# Changing a nanobody against TonB, trial by trial

The starting design was a 123-residue nanobody (VHH), modelled against a helix and a neighbouring strand of the protein TonB. Every verdict on binding here came from a computed score, and the structures too were predicted rather than measured.

Target sequence: MEGWPHKIAIAAVLAFGFGGAAQASDWKSTVTRLIAAQHSYPRSAQVRGDEGTARVRISVDAGGKITGVELVEPTASQILNREAMRIPQKIGTVPPPPGGPTKLVIPIVWKLT

Starting design: QLQLVESGGGLVQAGGSLRLSCTASGFRSWMGWFRQGPGKEREFVASIYVALDRTYYADSVKGRFTISRDNAKNTLYLQMNSLKSEDTAVYYCAAADAIGNVPLRRPEDYSYWGKGTRVTVSS

Modelled complex:
Amino acid sequence: MEGWPHKIAIAAVLAFGFGGAAQASDWKSTVTRLIAAQHSYPRSAQVRGDEGTARVRISVDAGGKITGVELVEPTASQILNREAMRIPQKIGTVPPPPGGPTKLVIPIVWKLT
Amino acid sequence: QLQLVESGGGLVQAGGSLRLSCTASGFRSWMGWFRQGPGKEREFVASIYVALDRTYYADSVKGRFTISRDNAKNTLYLQMNSLKSEDTAVYYCAAADAIGNVPLRRPEDYSYWGKGTRVTVSS
């Protein structure tokens, strides 16, 4: 059965390896890790000195498809806001949520060092 | 819904070692340890950015404390060596959902907290 190419086998194993009571918390942690791996700081934003935290709401259907991305708290930077919307879309599909369709809010941070 | 439960605190002599544990119902993007000494505000001790397995430490504990985790047990550890009386505090496990390019070091950056475990270092 073909599911997720590279990460779905790991996520499915982790979900099955945990006790049933922890599955929803485990799912959120897995999705957050997948989205974190896509974080990038656009060079145009870095050159301009743009920083901030965006909060995005991600909608996931029963099969794990990301069906919506909403920018619920923008930064002052349109470049960073566009990237905040793109980060979840780069994944497209995550492991199926154990409780059916769901939404989660993820804060995404960009800071110059 | 995230539950964080610390254990392993106790009384230890200066120069000694102690390992704290934090059992979590699931890891989040950031897992960390904070502490609060008598009459003081909660301060950063150490954190791990779970997605990239990157660790960060307060200057006061660098070289003496080590943060680590066991994914199979959903357990975060703080190994504390060469303990000093200044390390006496209630130690808290914390978690945060933010993703980004910088370490989260402030208590305000963390949304989930355990109840704490007390560490007392005697002279």
């Amino acid at each position: 059965m073909e599911g997720w190419p590279h990460k779905i086998a790991i996520a499915a194993v982790l979900a099955f390896g945990f006790g049933g009571a922890a599955q929803a918390s485990d799912w959120k942690s897995t999705v957050t890790r997948l989205i974190a791996a896509q974080h990038s700081y656009p060079r145009s934003a870095q050159v301009r000195g743009d920083e901030g935290t965006a909060r995005v709401r991600i909608s996931v259907d029963a099969g794990g498809k990301i069906t919506g991305v909403e920018l619920v708290e923008p930064t002052a930077s349109q470049i960073l806001n566009r990237e905040a919307m793109r980060i979840p879309q780069k994944i497209g599909t995550v492991p199926p949520p154990p409780g059916g369709p769901t939404k989660l809010v993820i804060p995404i941070v960009w800071k110059l060092t | 819904q995230l539950q964080l439960v610390e254990s392993g605190g106790g009384l230890v002599q200066a120069g000694g070692s102690l390992r704290l544990s934090c059992t979590a119902s699931g890891f989040r993007s950031w897992m960390g340890w904070f502490r609060q000494g008598p009459g003081k505000e909660r301060e950063f001790v150490a954190s791990i950015y779970v997605a990239l397995d990157r660790t960060y430490y307060a200057d006061s504990v660098k070289g003496r404390f080590t943060i680590s985790r066991d994914n199979a047990k959903n357990t975060l550890y703080l190994q504390m060596n060469s303990l000093k009386s200044e390390d006496t505090a209630v130690y808290y496990c914390a978690a945060a959902d933010a993703i980004g390019n910088v370490p989260l070091r402030r208590p305000e950056d963390y949304s989930y907290w355990g109840k704490g475990t007390r560490v007392t270092v005697s002279s």

Residues are numbered sequentially along each chain, not by an antibody scheme. The nanobody's Ile99 formed backbone hydrogen bonds with TonB's strand at Pro107 and Val109, while its side chain lay among target Ile35, Ala36, Ile106 and Ile108. Binder Asn101 rested on target His39 and Tyr41 and hydrogen-bonded to the backbone of Lys111. On either side, binder Ala98 met target Pro107, and binder Val102 met target Lys111.

Along the helix, binder Phe27 made a backbone hydrogen bond to target Ser29. Target Arg33 touched binder Ala51 and lay near the like-charged binder Arg69. Each trial altered the best design so far, called the parent sequence.

## 1. Val50Ala/Val102Thr

Val50Ala/Val102Thr was predicted to be harmful and was dropped. Binder Val50 had only grazed target Arg33, while Val102 had leaned on target Lys111. The variant could not be placed reliably. Threonine's hydroxyl may suit lysine's hydrocarbon stem less than valine's methyl does, but either change could have been responsible.

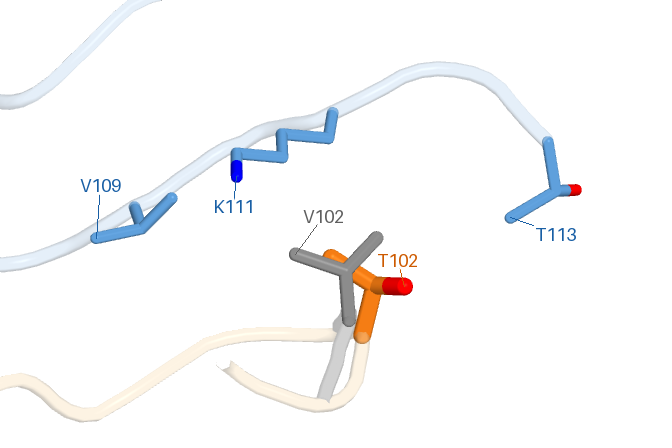
Val102Thr is shown with the old side chain gray, the new one orange, and target Val109, Lys111 and Thr113 blue. Dashes in these pictures mark polar contacts in a single prediction; the text follows the consensus of the predictions, so the two can differ.

## 2. Phe27Asp/Gly100Tyr

By the score, Phe27Asp/Gly100Tyr was inferior to the parent sequence. Binder Phe27 had hydrogen-bonded to target Ser29, and Gly100 had brushed target His39 and Val109. No dependable model emerged, so the lost ring at 27 and the added bulk at 100 were both only possible causes.

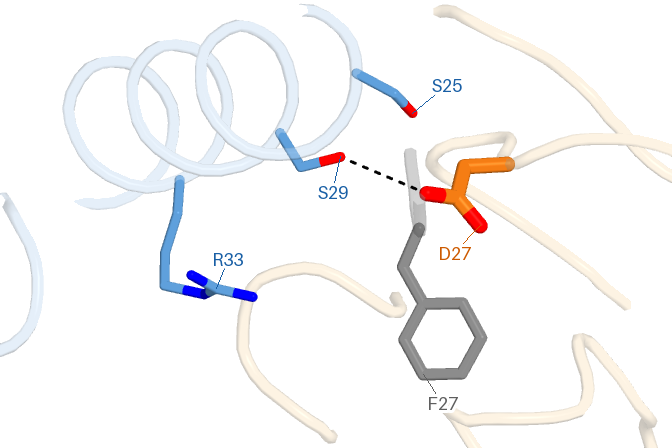
Phe27Asp is shown beside target Ser25, Ser29 and Arg33.

## 3. Ser29Leu/Val102Ile

Ser29Leu/Val102Ile was also predicted to be harmful. The binder's Ser29 had scarcely reached target Thr32, and its Val102 had rested on target Lys111. Both replacements added hydrophobic bulk, but the resulting placement was too uncertain to show whether they crowded anything.

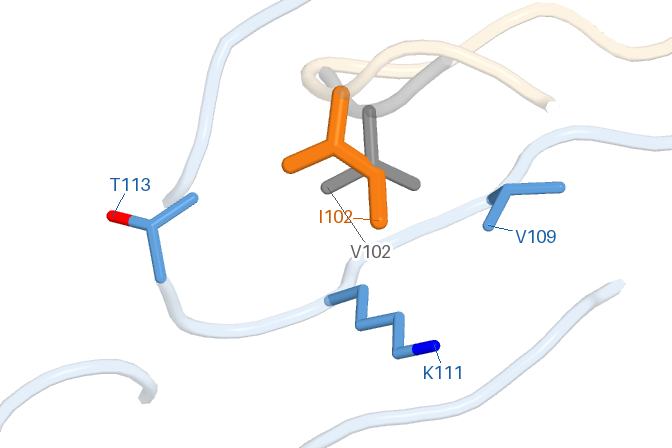
Val102Ile appears with target Val109, Lys111 and Thr113.

## 4. Ala98Arg/Ile99Val

Ala98Arg/Ile99Val was inferior by the score, leaving the starting design as the parent sequence. A long, charged side chain replaced the alanine against target Pro107, and the isoleucine between TonB's helix and strand lost a carbon. Poorer filling of that hydrophobic groove was plausible, though the new contacts could not be established.

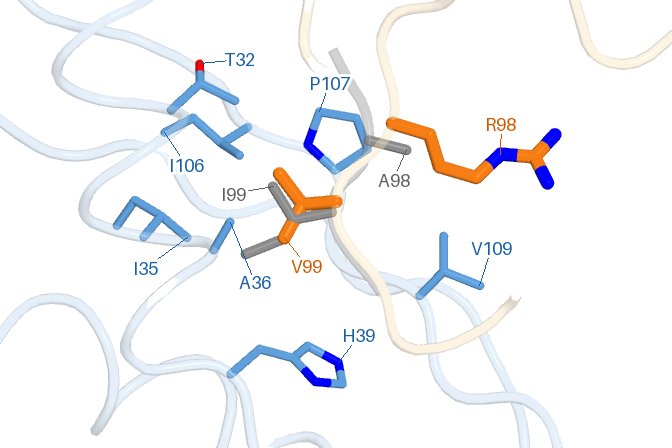
Ala98Arg/Ile99Val is shown among target Ile35, Ala36, Ile106, Pro107 and Val109.

## 5. Gly100Val/Glu108Ser

Gly100Val/Glu108Ser was predicted to be helpful and became the parent sequence. Where glycine had hardly touched TonB, binder Val100 packed against target Val109. Valine favors extended backbones, so it may also have supported the strand pairing. Binder position 108 had no lasting contact before or after, although removing its charge could have mattered.

Elsewhere, target Lys111 gained a salt bridge with binder Asp109 and a like-charged neighbour in binder Arg106. Binder Ile99 exchanged target Ile35 for Thr32, and binder Ala51 and Ala98 lost their packing.

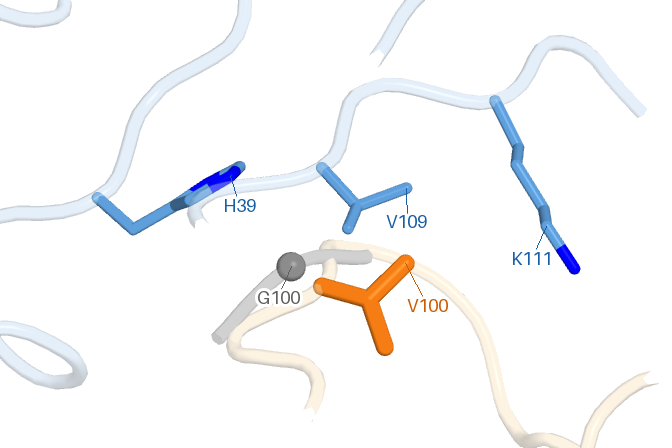
Gly100Val is shown with target His39, Val109 and Lys111.

## 6. Leu52Trp/Ala98Met

Leu52Trp/Ala98Met was predicted to be harmless, scoring about level with the parent sequence, and was not kept. Binder Leu52 had sat on target Ala36; tryptophan instead lay against target His39 and Ser40 and hydrogen-bonded to the His39 backbone. Binder Met98 found no stable partner.

The nanobody shifted, gaining hydrogen bonds from its Tyr49 and Asp97 but losing the Ile99 backbone bond to target Pro107 and the Asn101 contact with target Tyr41. Gains and losses may have cancelled.

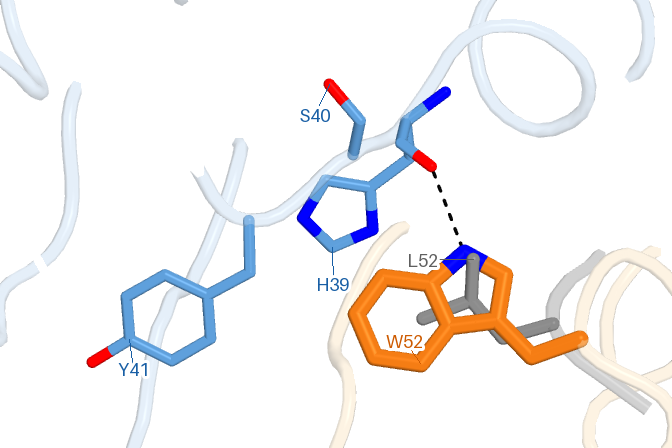
Leu52Trp is shown near target His39, Ser40 and Tyr41, with the old binder laid onto the new pose.

## 7. Val100Tyr/Val102Ile

Val100Tyr/Val102Ile was far inferior by the score. The two binder valines had packed against target Val109 and Lys111, respectively, and no trustworthy arrangement was found for their larger replacements. Each replacement had already appeared in an unfavorable pair, suggesting that this stretch preferred compact side chains.

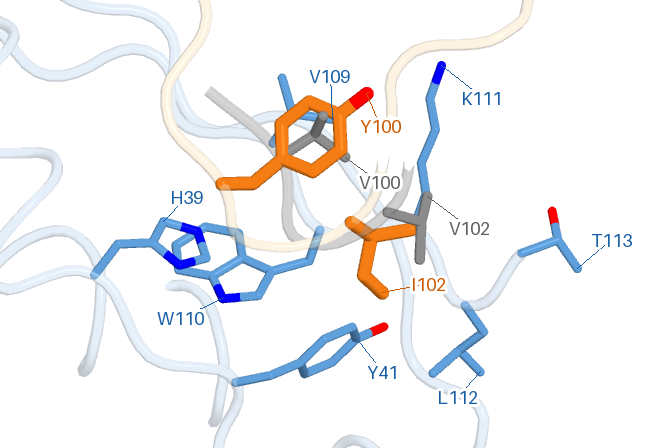
Val100Tyr/Val102Ile appears with target His39, Tyr41 and Val109 through Thr113.

## 8. Ser29Thr/Ser111Asp

Ser29Thr/Ser111Asp was far superior by the score and was carried forward. With one extra methyl group, binder Thr29 packed against target Thr32, which serine had only skimmed. Binder Phe27 also gained packing against target Ser29 and Thr32. A closer fit along the helix was a likely reason, but binder Asp111 could have contributed indirectly, although neither it nor the old serine held a contact.

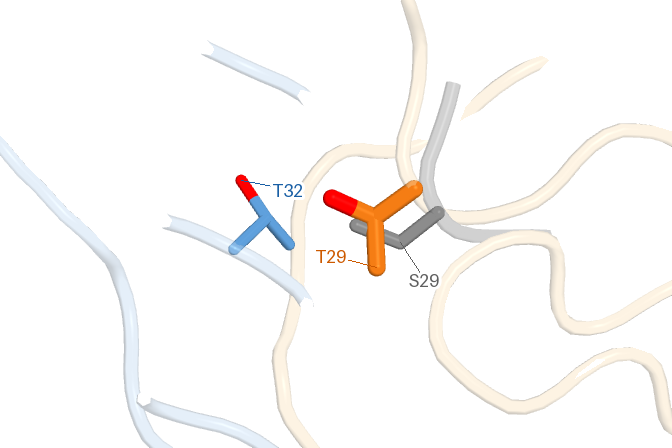
Ser29Thr is shown next to target Thr32.

## 9. Phe27Val/Asp109Gly

Phe27Val/Asp109Gly was predicted to be very harmful. In the parent sequence, binder Phe27 covered target Ser25, Lys28, Ser29 and Thr32, while binder Asp109 formed the salt bridge with target Lys111. The variant's position was unresolved, but valine offers much less surface than a ring, and glycine cannot supply the charge.

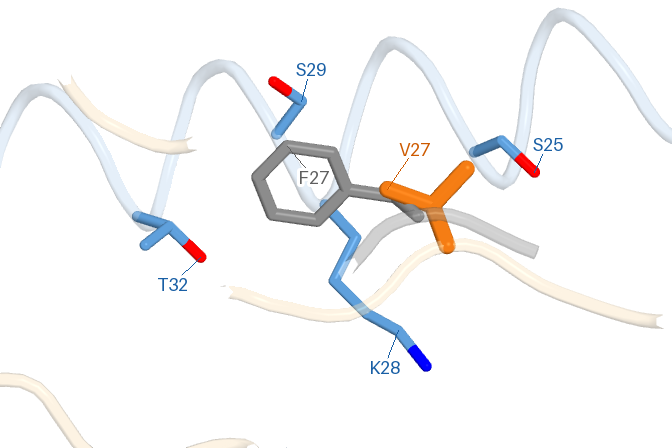
Phe27Val is shown against target Ser25, Lys28, Ser29 and Thr32.

## 10. Arg28Ala/Arg106Gln

Arg28Ala/Arg106Gln was predicted to be helpful, and both changes joined the parent sequence. Binder Arg28 had been close to target Lys28, and binder Arg106 to target Lys111. Neither neutral replacement kept a contact with TonB. The benefit probably came from relieving repulsion between positive charges, which can improve a design without adding any contact.

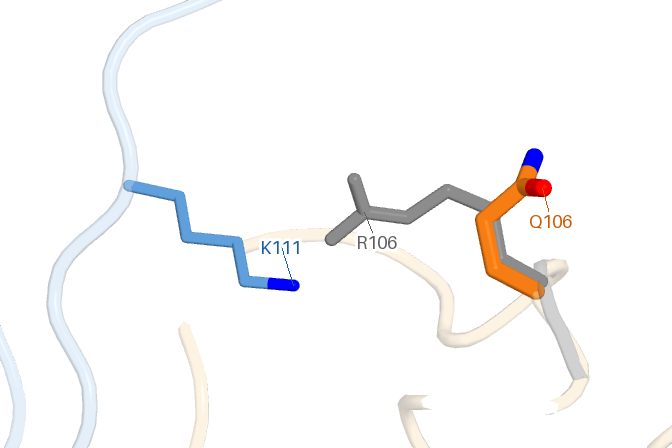
Arg106Gln is shown with target Lys111.

## 11. Gly26Lys/Asp97Leu

Gly26Lys/Asp97Leu came out far inferior by the score. Binder Lys26 lost glycine's light touch on target Ser25, and neighbouring Phe27 lost its backbone hydrogen bond to that serine. Binder Leu97 packed against target Pro107 as aspartate had. Glycine's flexibility may have mattered, or the more positive net charge may have suited this basic surface poorly.

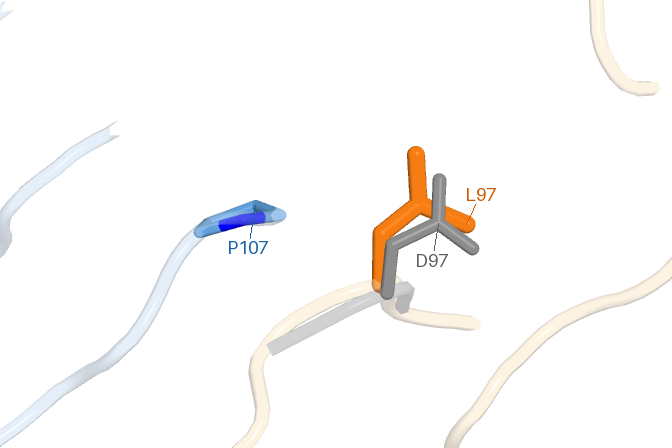
Asp97Leu appears beside target Pro107.

## 12. Val50Ile/Leu104Ile

Val50Ile/Leu104Ile was predicted to be harmful. Binder position 50 kept its backbone hydrogen bond to target Arg33, and position 104 still only grazed target Lys111. Binder Phe27 again lost its bond to target Ser25, but contacts at the changed positions did not explain the result.

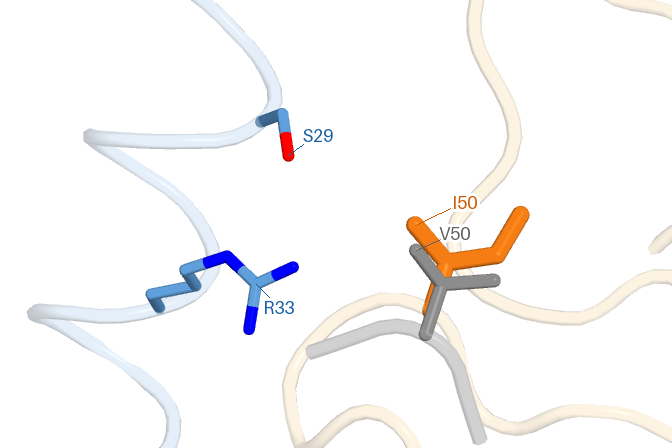
Val50Ile is shown with target Ser29 and Arg33.

## 13. Leu52Gln/Asn101Asp

By the score, Leu52Gln/Asn101Asp was far inferior, and it gave no convincing complex. Binder Leu52 had covered target Ala36, and Asn101 had lain on target His39 and Tyr41 while bonding to the Lys111 backbone. Aspartate lacks asparagine's side-chain hydrogen-bond donor, and glutamine is more polar than leucine, so both contacts may have suffered.

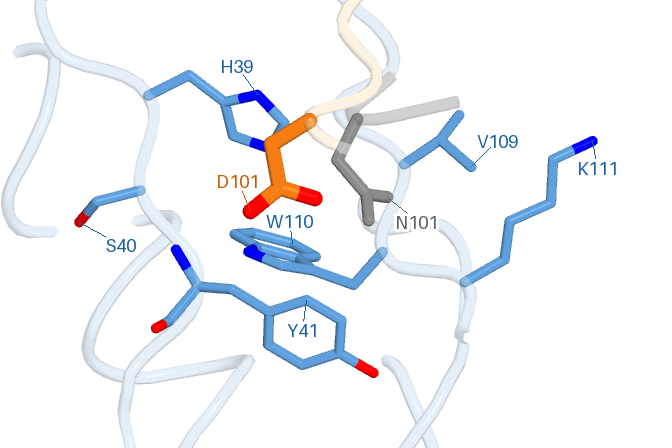
Asn101Asp is shown among target His39, Tyr41, Trp110 and Lys111.

## 14. Asp97Gly/Asn101Glu

Asp97Gly/Asn101Glu was predicted to be strongly harmful. Glycine removed the side chain that had met target Pro107, and glutamate put a longer, charged group in place of binder Asn101. The new contacts were unknown, though the result fitted a preference for a neutral amide beside TonB's backbone.

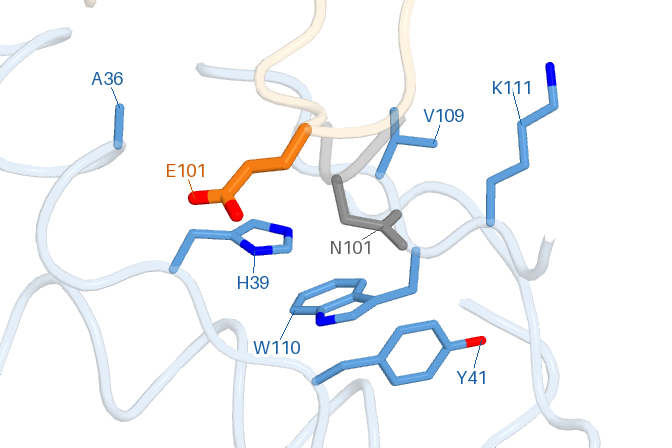
Asn101Glu appears with target Ala36, His39, Tyr41 and Lys111.

## 15. Asp53Tyr/Val100Leu

The score rated Asp53Tyr/Val100Leu far inferior to the parent sequence. Binder Asp53's salt bridge with target Arg33 became a hydrogen bond from tyrosine. Binder Leu100 reached target Lys111 as well as Val109, but Lys111 lost its hydrogen bond from binder Asn101 and its packing with binder Val102, which now met target Thr113. The lost charge pairing, a disturbed loop, or both could have been responsible.

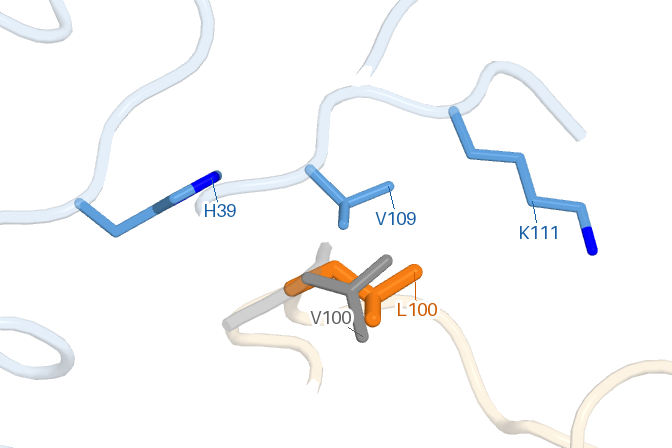
Val100Leu is shown with target His39, Val109 and Lys111.

## 16. Ala98Gly/Ile99Ala

Ala98Gly/Ile99Ala was predicted to be very harmful. Binder Ala99 preserved the backbone bonds to TonB's strand and still touched target Ala36, but lost isoleucine's contacts with target Thr32, Ile35, His39 and Ile106. Binder position 98 remained marginal. Strand pairing was apparently not enough with the groove underfilled, although glycine may also have loosened the loop.

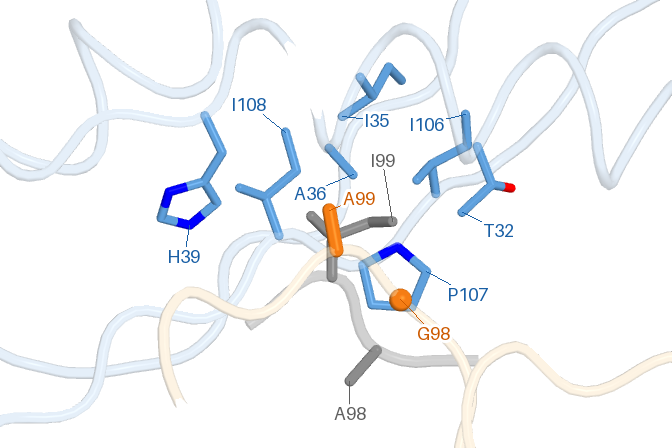
Ala98Gly/Ile99Ala is shown among target Thr32, Ile35, Ala36, His39, Ile106 and Pro107.

## 17. Gly26Val/Asn101Asp

Gly26Val/Asn101Asp was far inferior by the score and could not be positioned with confidence. Binder Gly26 had lightly touched target Ser25, and Asn101 had bonded to the backbone of target Lys111. Acidic replacements at 101 had now fared badly with different partners, which implicated that position without isolating it.

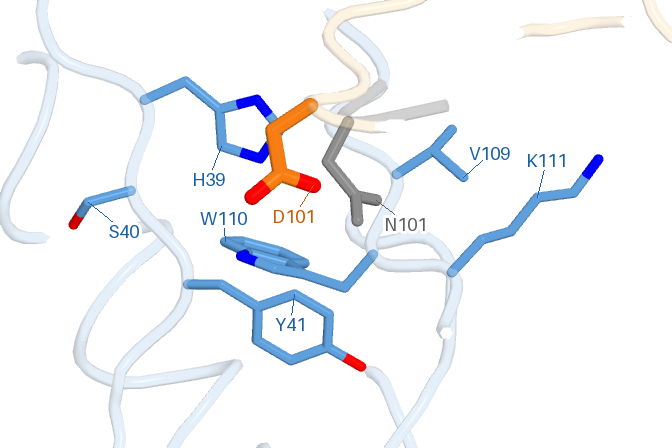
Asn101Asp is shown near target His39, Ser40, Tyr41 and Lys111.

## 18. Leu52Thr/Ala98Asp

Leu52Thr/Ala98Asp was predicted to be highly harmful. Binder Thr52 lost leucine's hold on target Ala36, and Asp98 lost alanine's faint contact with target Pro107 and Val109. The nanobody moved, and its Phe27 lost contacts with target Ser25, Ser29 and Thr32. Polar residues may have been poor partners for these nonpolar spots, where tryptophan and methionine had been tolerated.

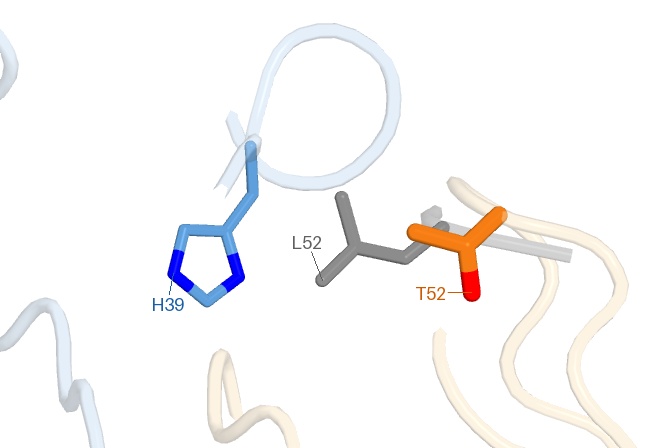
Leu52Thr is shown with target His39, with the old binder laid onto the new pose.

## 19. Leu104Asn/Asp109Leu

Leu104Asn/Asp109Leu was far inferior by the score, so the parent sequence stood. Binder Leu109 still touched target Lys111 but could not form aspartate's salt bridge, and Asn104 lost a glancing contact with the same lysine. As in trial 9, losing the negative charge was a plausible cause.

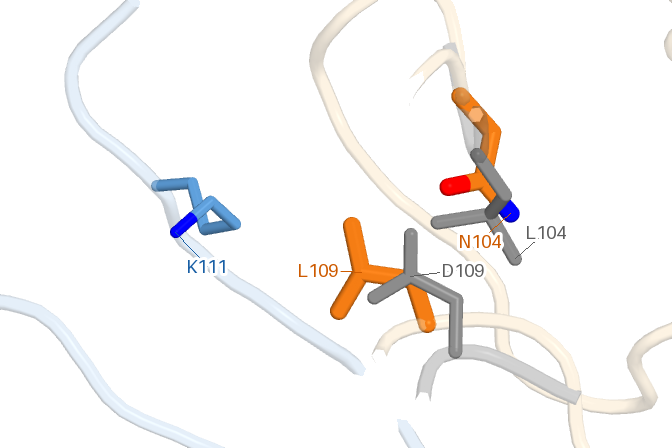
Leu104Asn/Asp109Leu appears beside target Lys111.

## The best design and what TonB wants

The best design came from trial 10 and was far superior to the start by the score, with a confidently predicted interface. It carried Arg28Ala/Ser29Thr/Gly100Val/Arg106Gln/Glu108Ser/Ser111Asp.

Final design: QLQLVESGGGLVQAGGSLRLSCTASGFATWMGWFRQGPGKEREFVASIYVALDRTYYADSVKGRFTISRDNAKNTLYLQMNSLKSEDTAVYYCAAADAIVNVPLRQPSDYDYWGKGTRVTVSS

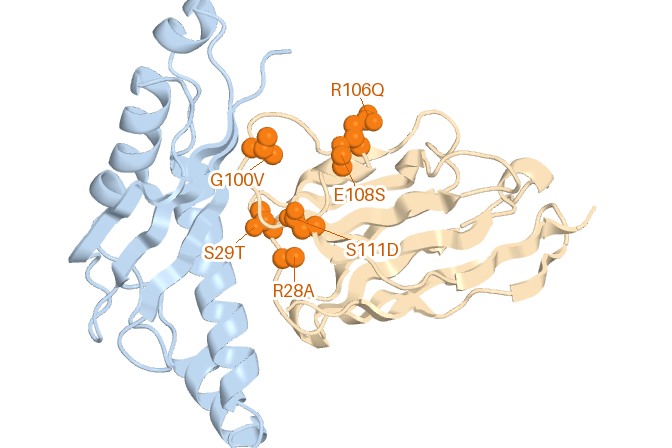
The whole final complex is shown with the target pale blue, the binder pale orange, and side chains that differ from the start as orange spheres.

Because changes came in pairs, preferences at single positions remained inferences. At the centre, the predictions favored a binder loop paired with TonB's strand: a bulky aliphatic Ile99 in the groove, compact valines at 100 and 102, and a neutral Asn101 bonding to the target backbone. Along the helix, they favored an aromatic binder Phe27, Thr29 against target Thr32, and a sizeable hydrophobic residue at binder position 52.

Around these contacts, the predictions favored complementing TonB's positive charges, with binder Asp53 facing target Arg33, binder Asp109 facing target Lys111, and neutral residues at binder positions 28 and 106. They argued against shrinking binder Phe27 or Ile99, enlarging the two valines, replacing Gly26, making position 101 acidic, giving up either salt bridge, or placing positive side chains near TonB's lysines.